# Reviewing an antibody Fv against a bacterial KH domain-containing protein

A lone phenylalanine, set on a strand two places from an aspartate, is the most distinctive residue of this site. The target is a KH domain-containing protein from the bacterial candidate phyla, and the site also spans helices bearing isoleucines and arginines, along with the C-terminal tail. All structures and binding outcomes here come from a model, and none has been measured.

Target sequence: MNKLLDLAKFLISNIVTNKDGLEITIATPQENVAIVNVKADSADIPIIIGKKGIVIRALRSILRIRAPLDNKFIDISIDDGLQHN

Starting Fv: VH: DVQLQESGPSLVKPSQTLSLTCSVTGDSSTSAYWSWIRKFPGNRLEYMGYVAYGGDADYNPSLKSRISITRDTSKNQYYLDLNSVTTEDTATYYCANSNLNYWGQGTLVTVSA VL: DIVLTQSPATLSVTPGNSVSLSCRASQSIDMRLHWYQQKSHESPRLLIKYASILESGIPSRFSGSGSGTDFTLSINSVETEDFGMYFCQQSEDFLGTFGGGTKLEIK

Predicted complex (target, then binder):
């Protein structure tokens, strides 16, 4: 868990223009599931996604390496900033 | 909360351009991308494409030559233009957030002579 | 392209009975399968994310299972408000695709 968060922070903080706007959290809605939620400044969202999603798919591929090591399903999601009830 | 509302004409003639607007209220335009999805009369859903905050968009390959999704950040509005429509483009059109858990009400667009 | 095949196309059920709806992917999508409900005159509503995780506010009679290529949505003791369309959607691909849907109707 801490290693997944550290990896996500390392990867994403080195590609965004404003580290201070970056919020990365790990949701564990079930014991065997970890979702990396990424919130960032609006100007950094296109950088994190990349044209045709090429960057975010690469991030997902790297983060998936932790899946067998942590015995978890792992995915990455962009937090859209919407409030939920 | 966020609310999404589609608007535009309900009837479009063949060969014309279908133009729709998604109006978003709430804290949504600065950190997300917005999608357009349509449902055909046979209840088939098709993901059409999205536009990110910076204006980058990407489209379903089946629509790539006819579709444009754009935005106006000052109005918090997101636009769908579908060129050269045919009766096969008759559908209910939805806008939705990036995680597809907030959808507009949908607007039925009929393409008919 | 990843094709999602839903079956059956139509399922007739008497309220109080339980049902299962199938979604099959043309290639492995791991757990990146999500279920939506769409009732008449309403927008799609997310029910299940990542194959088995119940979305907040969704009744516990809904559940999901599966991974890889075979996925099931189960409704225990169907209620009258459950009738409508059910769609699966995959997020393995960049743009995501939807299954053809299953119509759940009163028997």
């Amino acid at each position: 868990m801490n290693k997944l968060l550290d990896l996500a922070k390392f990867l994403i903080s080195n590609i965004v223009t404003n580290k201070d706007g970056l919020e990365i959290t790990i949701a564990t809605p079930q014991e065997n599931v970890a979702i990396v939620n990424v919130k960032a400044d609006s100007a950094d969202i296109p950088i994190i996604i990349g044209k045709k999603g090429i960057v975010i798919r690469a991030l997902r591929s790297i983060l998936r390496i932790r899946a067998p090591l942590d015995n978890k399903f792992i995915d990455i999601s962009i937090d859209d900033g919407l409030q939920h009830n | 909360d966020v609310q999404l509302q589609e608007s535009g004409p309900s009837l479009v003639k063949p060969s014309q351009t279908l133009s729709l607007t998604c109006s978003v209220t709430g804290d949504s335009s600065t950190s997300a991308y917005w999608s357009w999805i349509r449902k055909f009369p046979g209840n088939r859903l098709e993901y059409m494409g999205y536009v990110a905050y910076g204006g980058d968009a990407d489209y379903n390959p089946s629509l790539k030559s006819r579709i444009s999704i754009t935005r106006d950040t000052s109005k918090n509005q997101y636009y769908l233009d579908l060129n050269s429509v045919t009766t096969e483009d008759t559908a209910t059109y939805y806008c939705a957030n990036s995680n597809l858990n907030y959808w507009g009400q949908g607007t039925l667009v009929t393409v008919s002579a | 392209d990843i094709v999602l095949t839903q079956s059956p196309a139509t399922l007739s059920v008497t309220p109080g009975n339980s049902v299962s709806l199938s979604c099959r992917a043309s290639q492995s999508i791991d757990m990146r399968l999500h279920w939506y409900q769409q009732k008449s005159h309403e927008s799609p509503r997310l029910l299940i994310k990542y194959a088995s995780i119940l979305e907040s506010g969704i009744p516990s009679r809904f559940s999901g299972s599966g991974s890889g290529t075979d996925f099931t949505l189960s409704i225990n003791s169907v209620e009258t408000e459950d009738f409508g369309m059910y769609f699966c959607q995959q997020s393995e691909d960049f743009l995501g695709t939807f299954g053809g849907g299953t119509k759940l109707e009163i028997k």

Numbering is sequential along each chain. Binder residues carry VH or VL, and unlabelled residues belong to the target. Each mutant is compared with the current lead, initially the starting Fv.

## 1. VH A32L, VH Y53L, VL F94G

For the binder carrying VH A32L, VH Y53L and VL F94G, predicted association is strongly disfavored relative to the current lead. The original residues rest against D80, S42 and the K52–G53 loop, respectively. Removing two aromatic rings while adding bulk beside D80 may spoil the fit, but the mutant cannot be placed reliably.

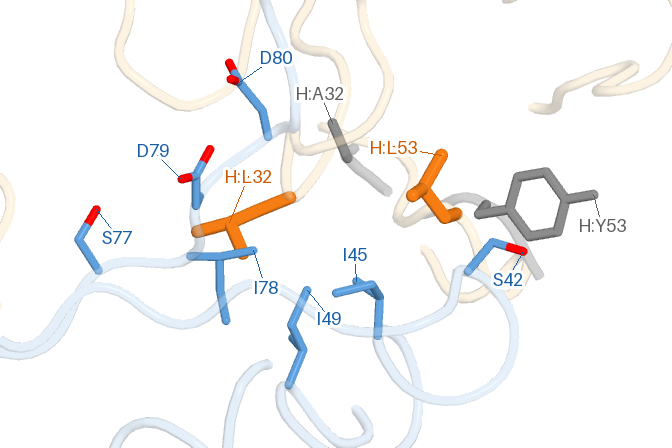
VH A32L and VH Y53L laid onto the earlier pose near S42, I45 and D80, with old side chains gray, new ones orange and target residues blue. Throughout, dashed lines are the polar contacts of just the one model drawn; the text counts only contacts that most of the models share.

## 2. VH Y50S, VH G54Y, VL F94D

VH Y50S, VH G54Y and VL F94D versus the current lead: weaker predicted binding. In a shifted pose, VH Y54 gains packing against P46, G50 and K51. However, VL D94 gives up the phenylalanine's contact with K52 and G53, and VH S50 loses a glancing touch on that loop. These losses may outweigh the gain.

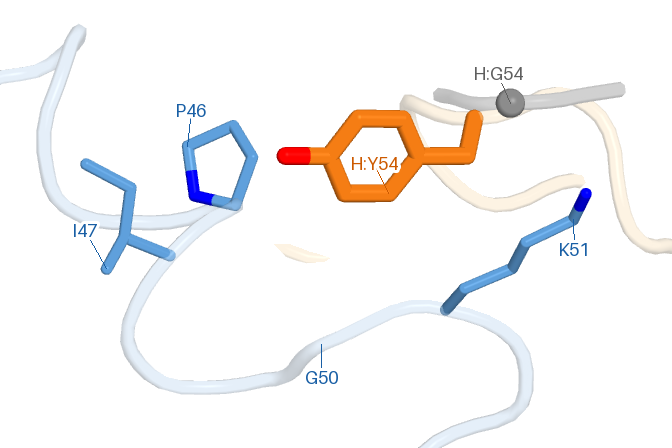
VH G54Y near P46, G50 and K51, with the old binder laid onto the new pose.

## 3. VH A57T

Once VH A57T is introduced, the modelled interaction persists essentially unaltered. This CDR-H2 position, previously without a stable contact, gains a backbone hydrogen bond to K52. The bond brings no evident benefit, and alanine stays.

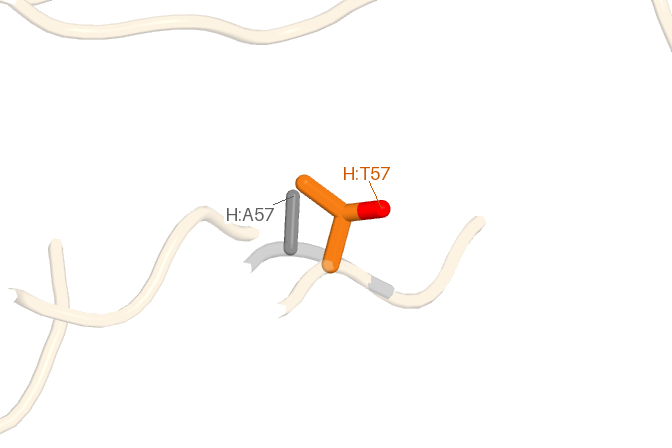
VH A57T, with no target residue close enough to draw.

## 4. VH N101K, VL E92Y

With VH N101K and VL E92Y, the binder is predicted to grip the target far worse. The original CDR3 residues only graze H84 and R60, respectively, and the mutant has no dependable pose, so contacts explain little. Making the binder more positive may be costly against an arginine-bearing site.

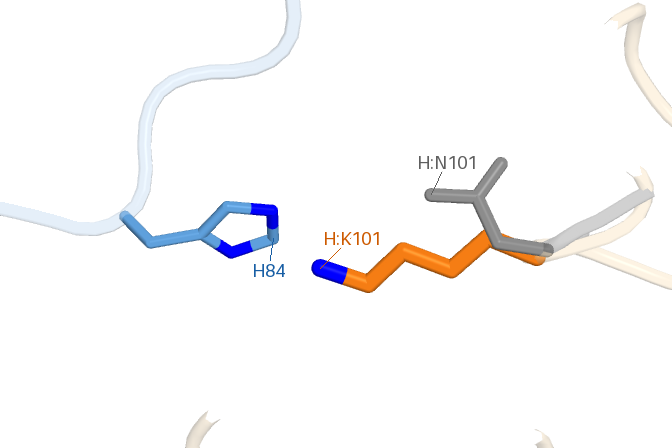
VH N101K beside H84.

## 5. VL R32V, VL Y50Q, VL F94W

The model suggests that VL R32V, VL Y50Q and VL F94W leave affinity far lower than before. In the current lead, VL R32 and VL Y50 both lie against F73 and engage D75, by a salt bridge and a hydrogen bond respectively. VL F94 meets K52 and G53. No trustworthy pose emerges, and the mutations cannot be judged separately.

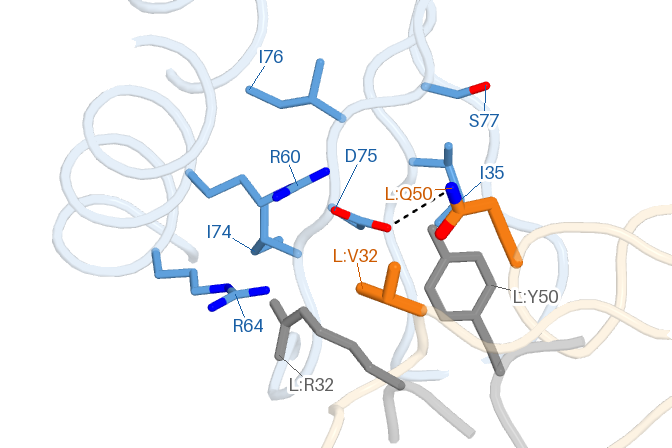
VL R32V and VL Y50Q near I35, R60, R64 and D75.

## 6. VL Y50G

For the binder carrying VL Y50G alone, computed association is strongly disfavored relative to the current lead. This CDR-L2 tyrosine covers I35, F73 and D75 and hydrogen-bonds to the aspartate. Glycine offers neither ring nor hydroxyl, and the pose becomes uncertain, suggesting that the tyrosine anchors VL on the strands.

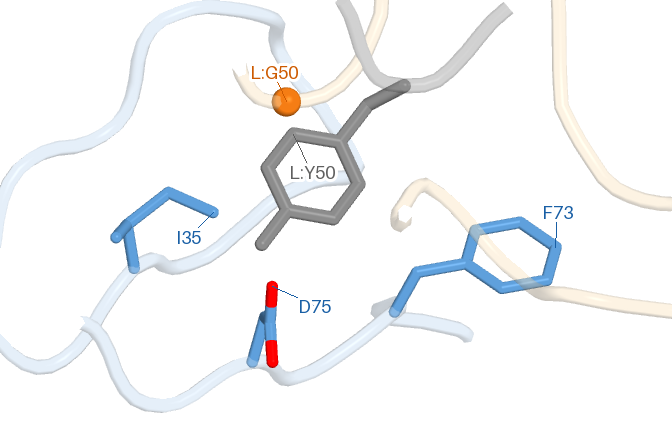
VL Y50G beside I35, F73 and D75.

## 7. VH Y102N, VL I53R

VH Y102N with VL I53R versus the current lead: much weaker in the model. VH Y102 lies along L82 and H84, hydrogen-bonding to H84 and the Q83 backbone, while VL I53 touches P29. More polar replacements plausibly sacrifice this packing, though the mutant's placement is unresolved.

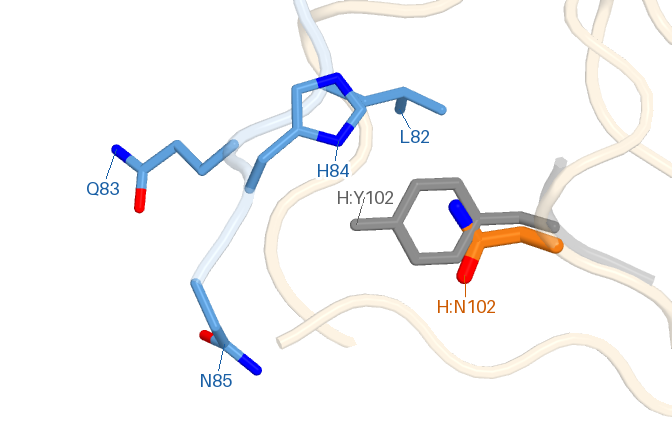
VH Y102N laid onto the earlier pose, beside L82, Q83, H84 and N85.

## 8. VH A32S, VH D56E

Once VH A32S and VH D56E are introduced, the predicted interaction strengthens, and this mutant becomes the current lead. VH S32 trades alanine's contact with D80 for packing on I45 and hydrogen bonds to D79. VH E56 settles against P46, which aspartate only brushes. The pose shifts, loosening contact with L82 while VH S98 and VH N99 also bond to D79. That polar network may help, but neither mutation is isolated here.

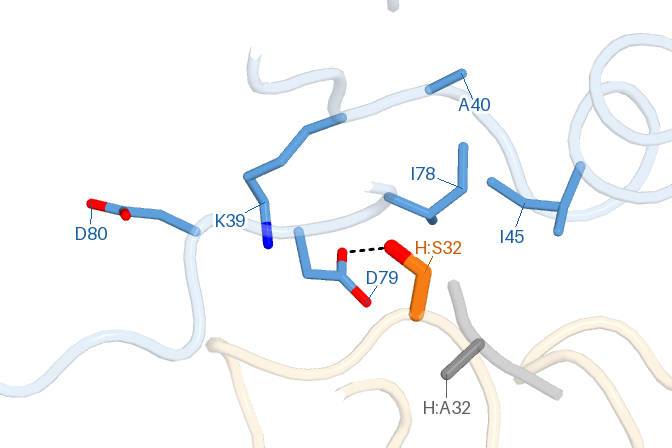
VH A32S near I45, I78, D79 and D80.

## 9. VL Y50Q, VL S52N

With VL Y50Q and VL S52N, the binder is expected to grip far worse. The mutations replace the ring on I35, F73 and D75 and the serine bonded to Q30, leaving no credible pose. Given mutant 6, losing the tyrosine is the likelier cause, as glutamine can hydrogen-bond but lacks a broad aromatic face.

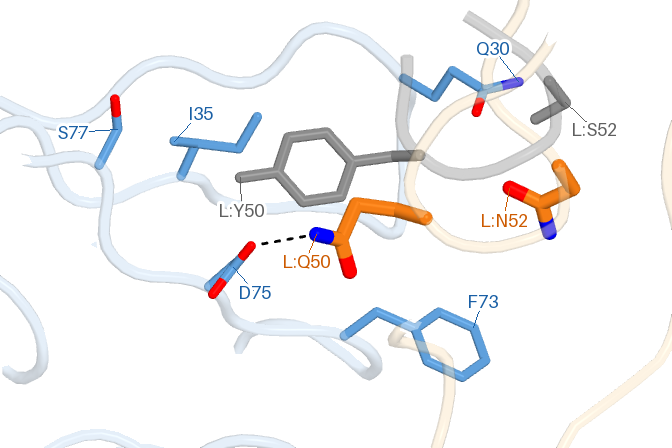
VL Y50Q and VL S52N near Q30, I35, F73 and D75.

## 10. VH E56T

The model suggests that VH E56T leaves affinity lower than before. Threonine still meets P46, but the pose moves, and VH S32 and VH S98 lose their hydrogen bonds to D79. The cost therefore seems indirect, and it comes despite a new backbone bond from VL E92 to R60.

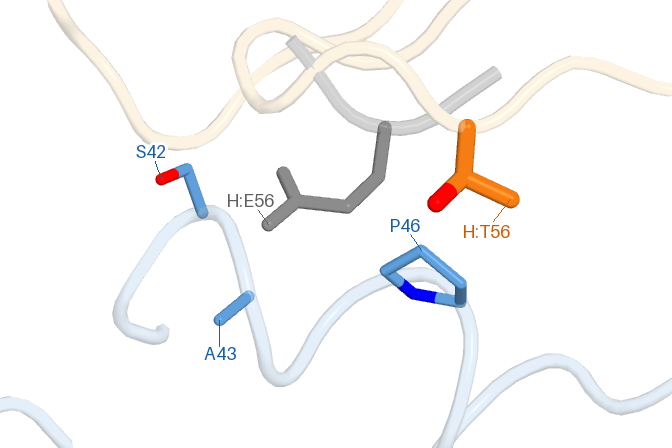
VH E56T near S42, A43 and P46.

## 11. VH A52L

For the binder carrying VH A52L, predicted association is favored over the current lead, and the mutation is carried forward. Alanine at this CDR-H2 position makes no lasting contact, whereas leucine reaches I45, P46 and I49. Covering this nonpolar helical patch probably explains the gain, even as VH S32 exchanges its D79 bonds for one to the D80 backbone.

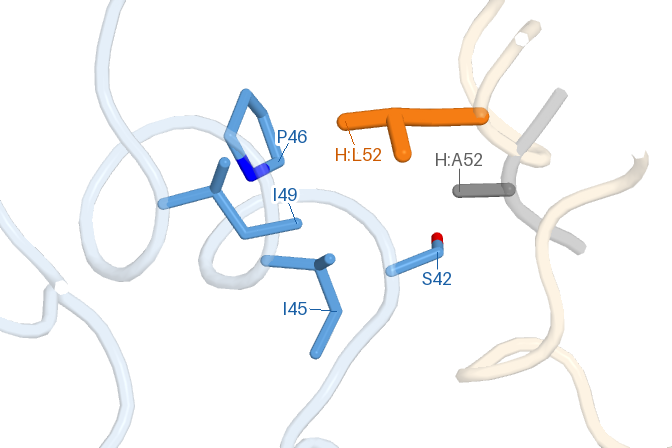
VH A52L beside I45, P46 and I49.

## 12. VH Y50R, VH L52V, VH D58Q

VH Y50R, VH L52V and VH D58Q versus the current lead: far weaker computed binding. The shorter VH V52 only skims I45 and P46, and VH Q58 loses aspartate's packing and hydrogen bond at K52. VH R50 stays marginal, like the tyrosine. Uncovering the helical patch probably contributes, though its share is unknown.

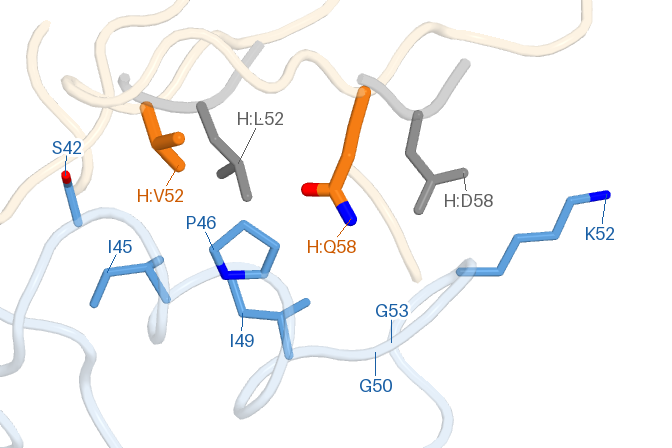
VH D58Q and VH L52V near I45, P46, I49 and K52.

## 13. VH E56D

Once VH E56D is introduced, the modelled interaction weakens. Aspartate keeps the charge but, one methylene shorter, falls away from P46, and VH L52 loses I45. Reach appears to matter between these two acids, although mutant 10 shows that touching P46 is not sufficient.

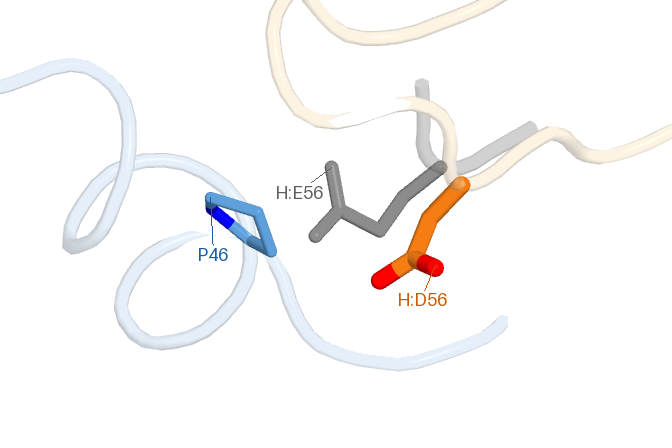
VH E56D beside P46.

## 14. VL Y50F, VL E92T

With VL Y50F and VL E92T, the predicted grip is far worse. VL F50 retains packing on I35 and D75 but loses F73 and the hydrogen bond to D75. VL T92 keeps a backbone bond to R60 without glutamate's salt bridge. Each mutation removes a polar partner for a charged target residue, and either could account for the drop.

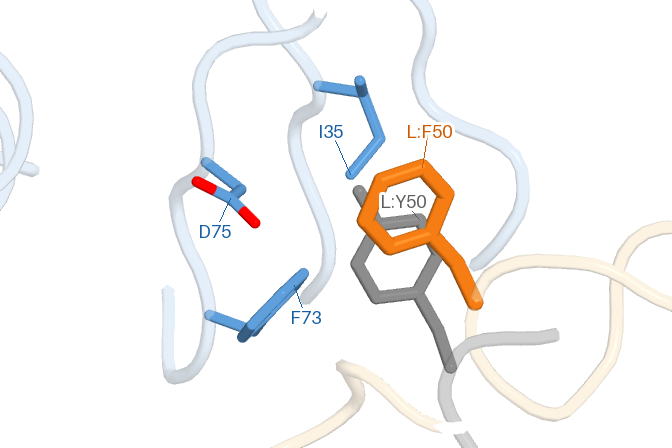
VL Y50F beside I35, F73 and D75.

## 15. VH E56I, VL R32Y, VL G96P

The model suggests that VH E56I, VL R32Y and VL G96P leave affinity higher than before, and all three enter the current lead. VL Y32 forfeits the D75 salt bridge but preserves the packing and the bond to the I74 backbone. It also adds contact with R64 and removes a positive charge beside R60. VH I56 only brushes P46, where glutamate packs, and VL position 96 has no consistent contact before or after. Relieved repulsion is a plausible explanation, as is proline stiffening CDR-L3, but no mutation is tested alone.

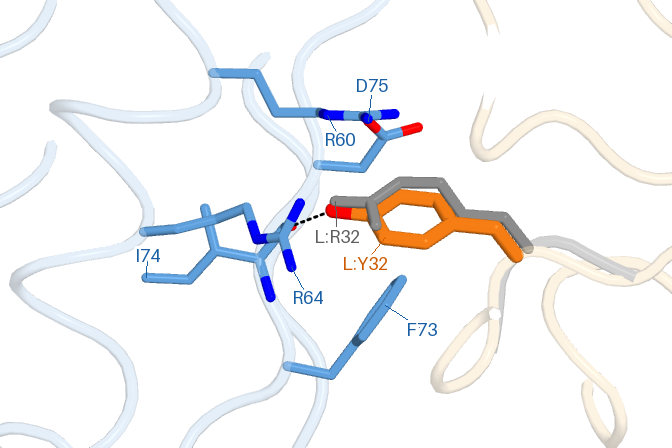
VL R32Y among R60, R64, F73, I74 and D75.

## 16. VH S29T, VH Y33I, VL M31Y

For the binder carrying VH S29T, VH Y33I and VL M31Y, modelled association is strongly disfavored relative to the current lead. VH T29 eases away from D80, VH I33 keeps I45 and I49 while adding I78, and VL Y31 still meets F73. These modest changes hardly explain the result. The loss of VH T30's contacts with A40, D41 and S42 may matter more.

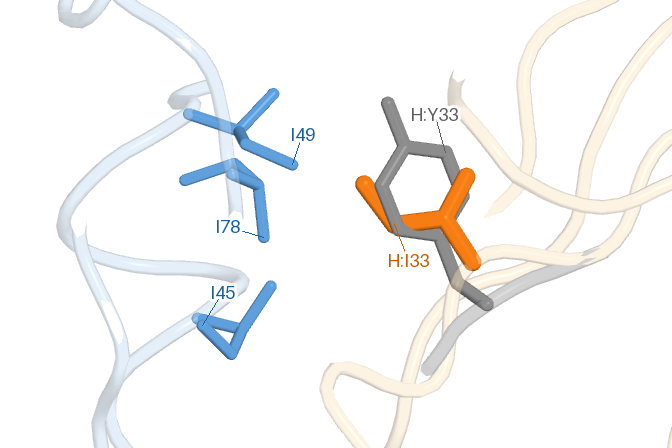
VH Y33I beside I45, I49 and I78.

## What this target wants

The best design is mutant 15, predicted to bind far better than the starting Fv, with a confidently modelled interface. Relative to the start, it carries VH A32S, VH A52L, VH D56I, VL R32Y and VL G96P.

Final Fv: VH: DVQLQESGPSLVKPSQTLSLTCSVTGDSSTSSYWSWIRKFPGNRLEYMGYVLYGGIADYNPSLKSRISITRDTSKNQYYLDLNSVTTEDTATYYCANSNLNYWGQGTLVTVSA VL: DIVLTQSPATLSVTPGNSVSLSCRASQSIDMYLHWYQQKSHESPRLLIKYASILESGIPSRFSGSGSGTDFTLSINSVETEDFGMYFCQQSEDFLPTFGGGTKLEIK

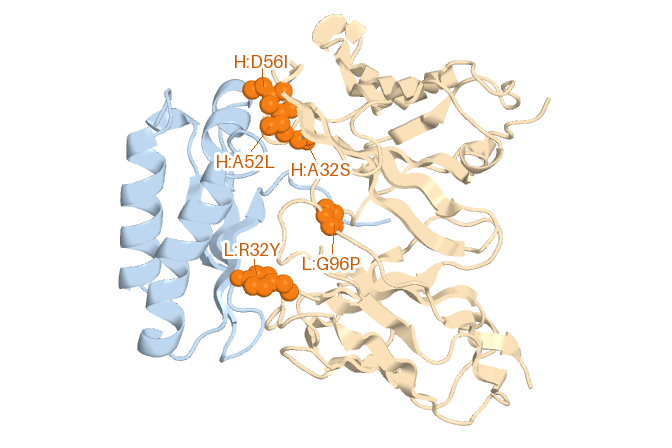
The whole final complex, with the target pale blue, the binder pale orange and side chains that differ from the start as orange spheres.

The predictions most clearly favor a tyrosine at VL 50, covering I35 and F73 while bonding to D75, and a leucine-sized nonpolar side chain at VH 52, against P46 and I49. Single mutations support both. At VH 56, glutamate is favored over aspartate and threonine, while isoleucine succeeds in combination but is untested alone.

On the less certain evidence of grouped mutations, the predictions favor a neutral aromatic at VL 32 and an acid at VL 92, both facing the helical arginines. They also favor keeping VL F94 against G53 and its neighbors, VH D58 at K52, VH T30's hydrogen bonds around S42, and VH Y102 along the tail.

They argue against stripping aromatic rings from the interface, shortening side chains over the nonpolar helical patch and, tentatively, placing positive charge near R60. An added contact is no guarantee of better predicted binding, especially when established contacts are lost elsewhere.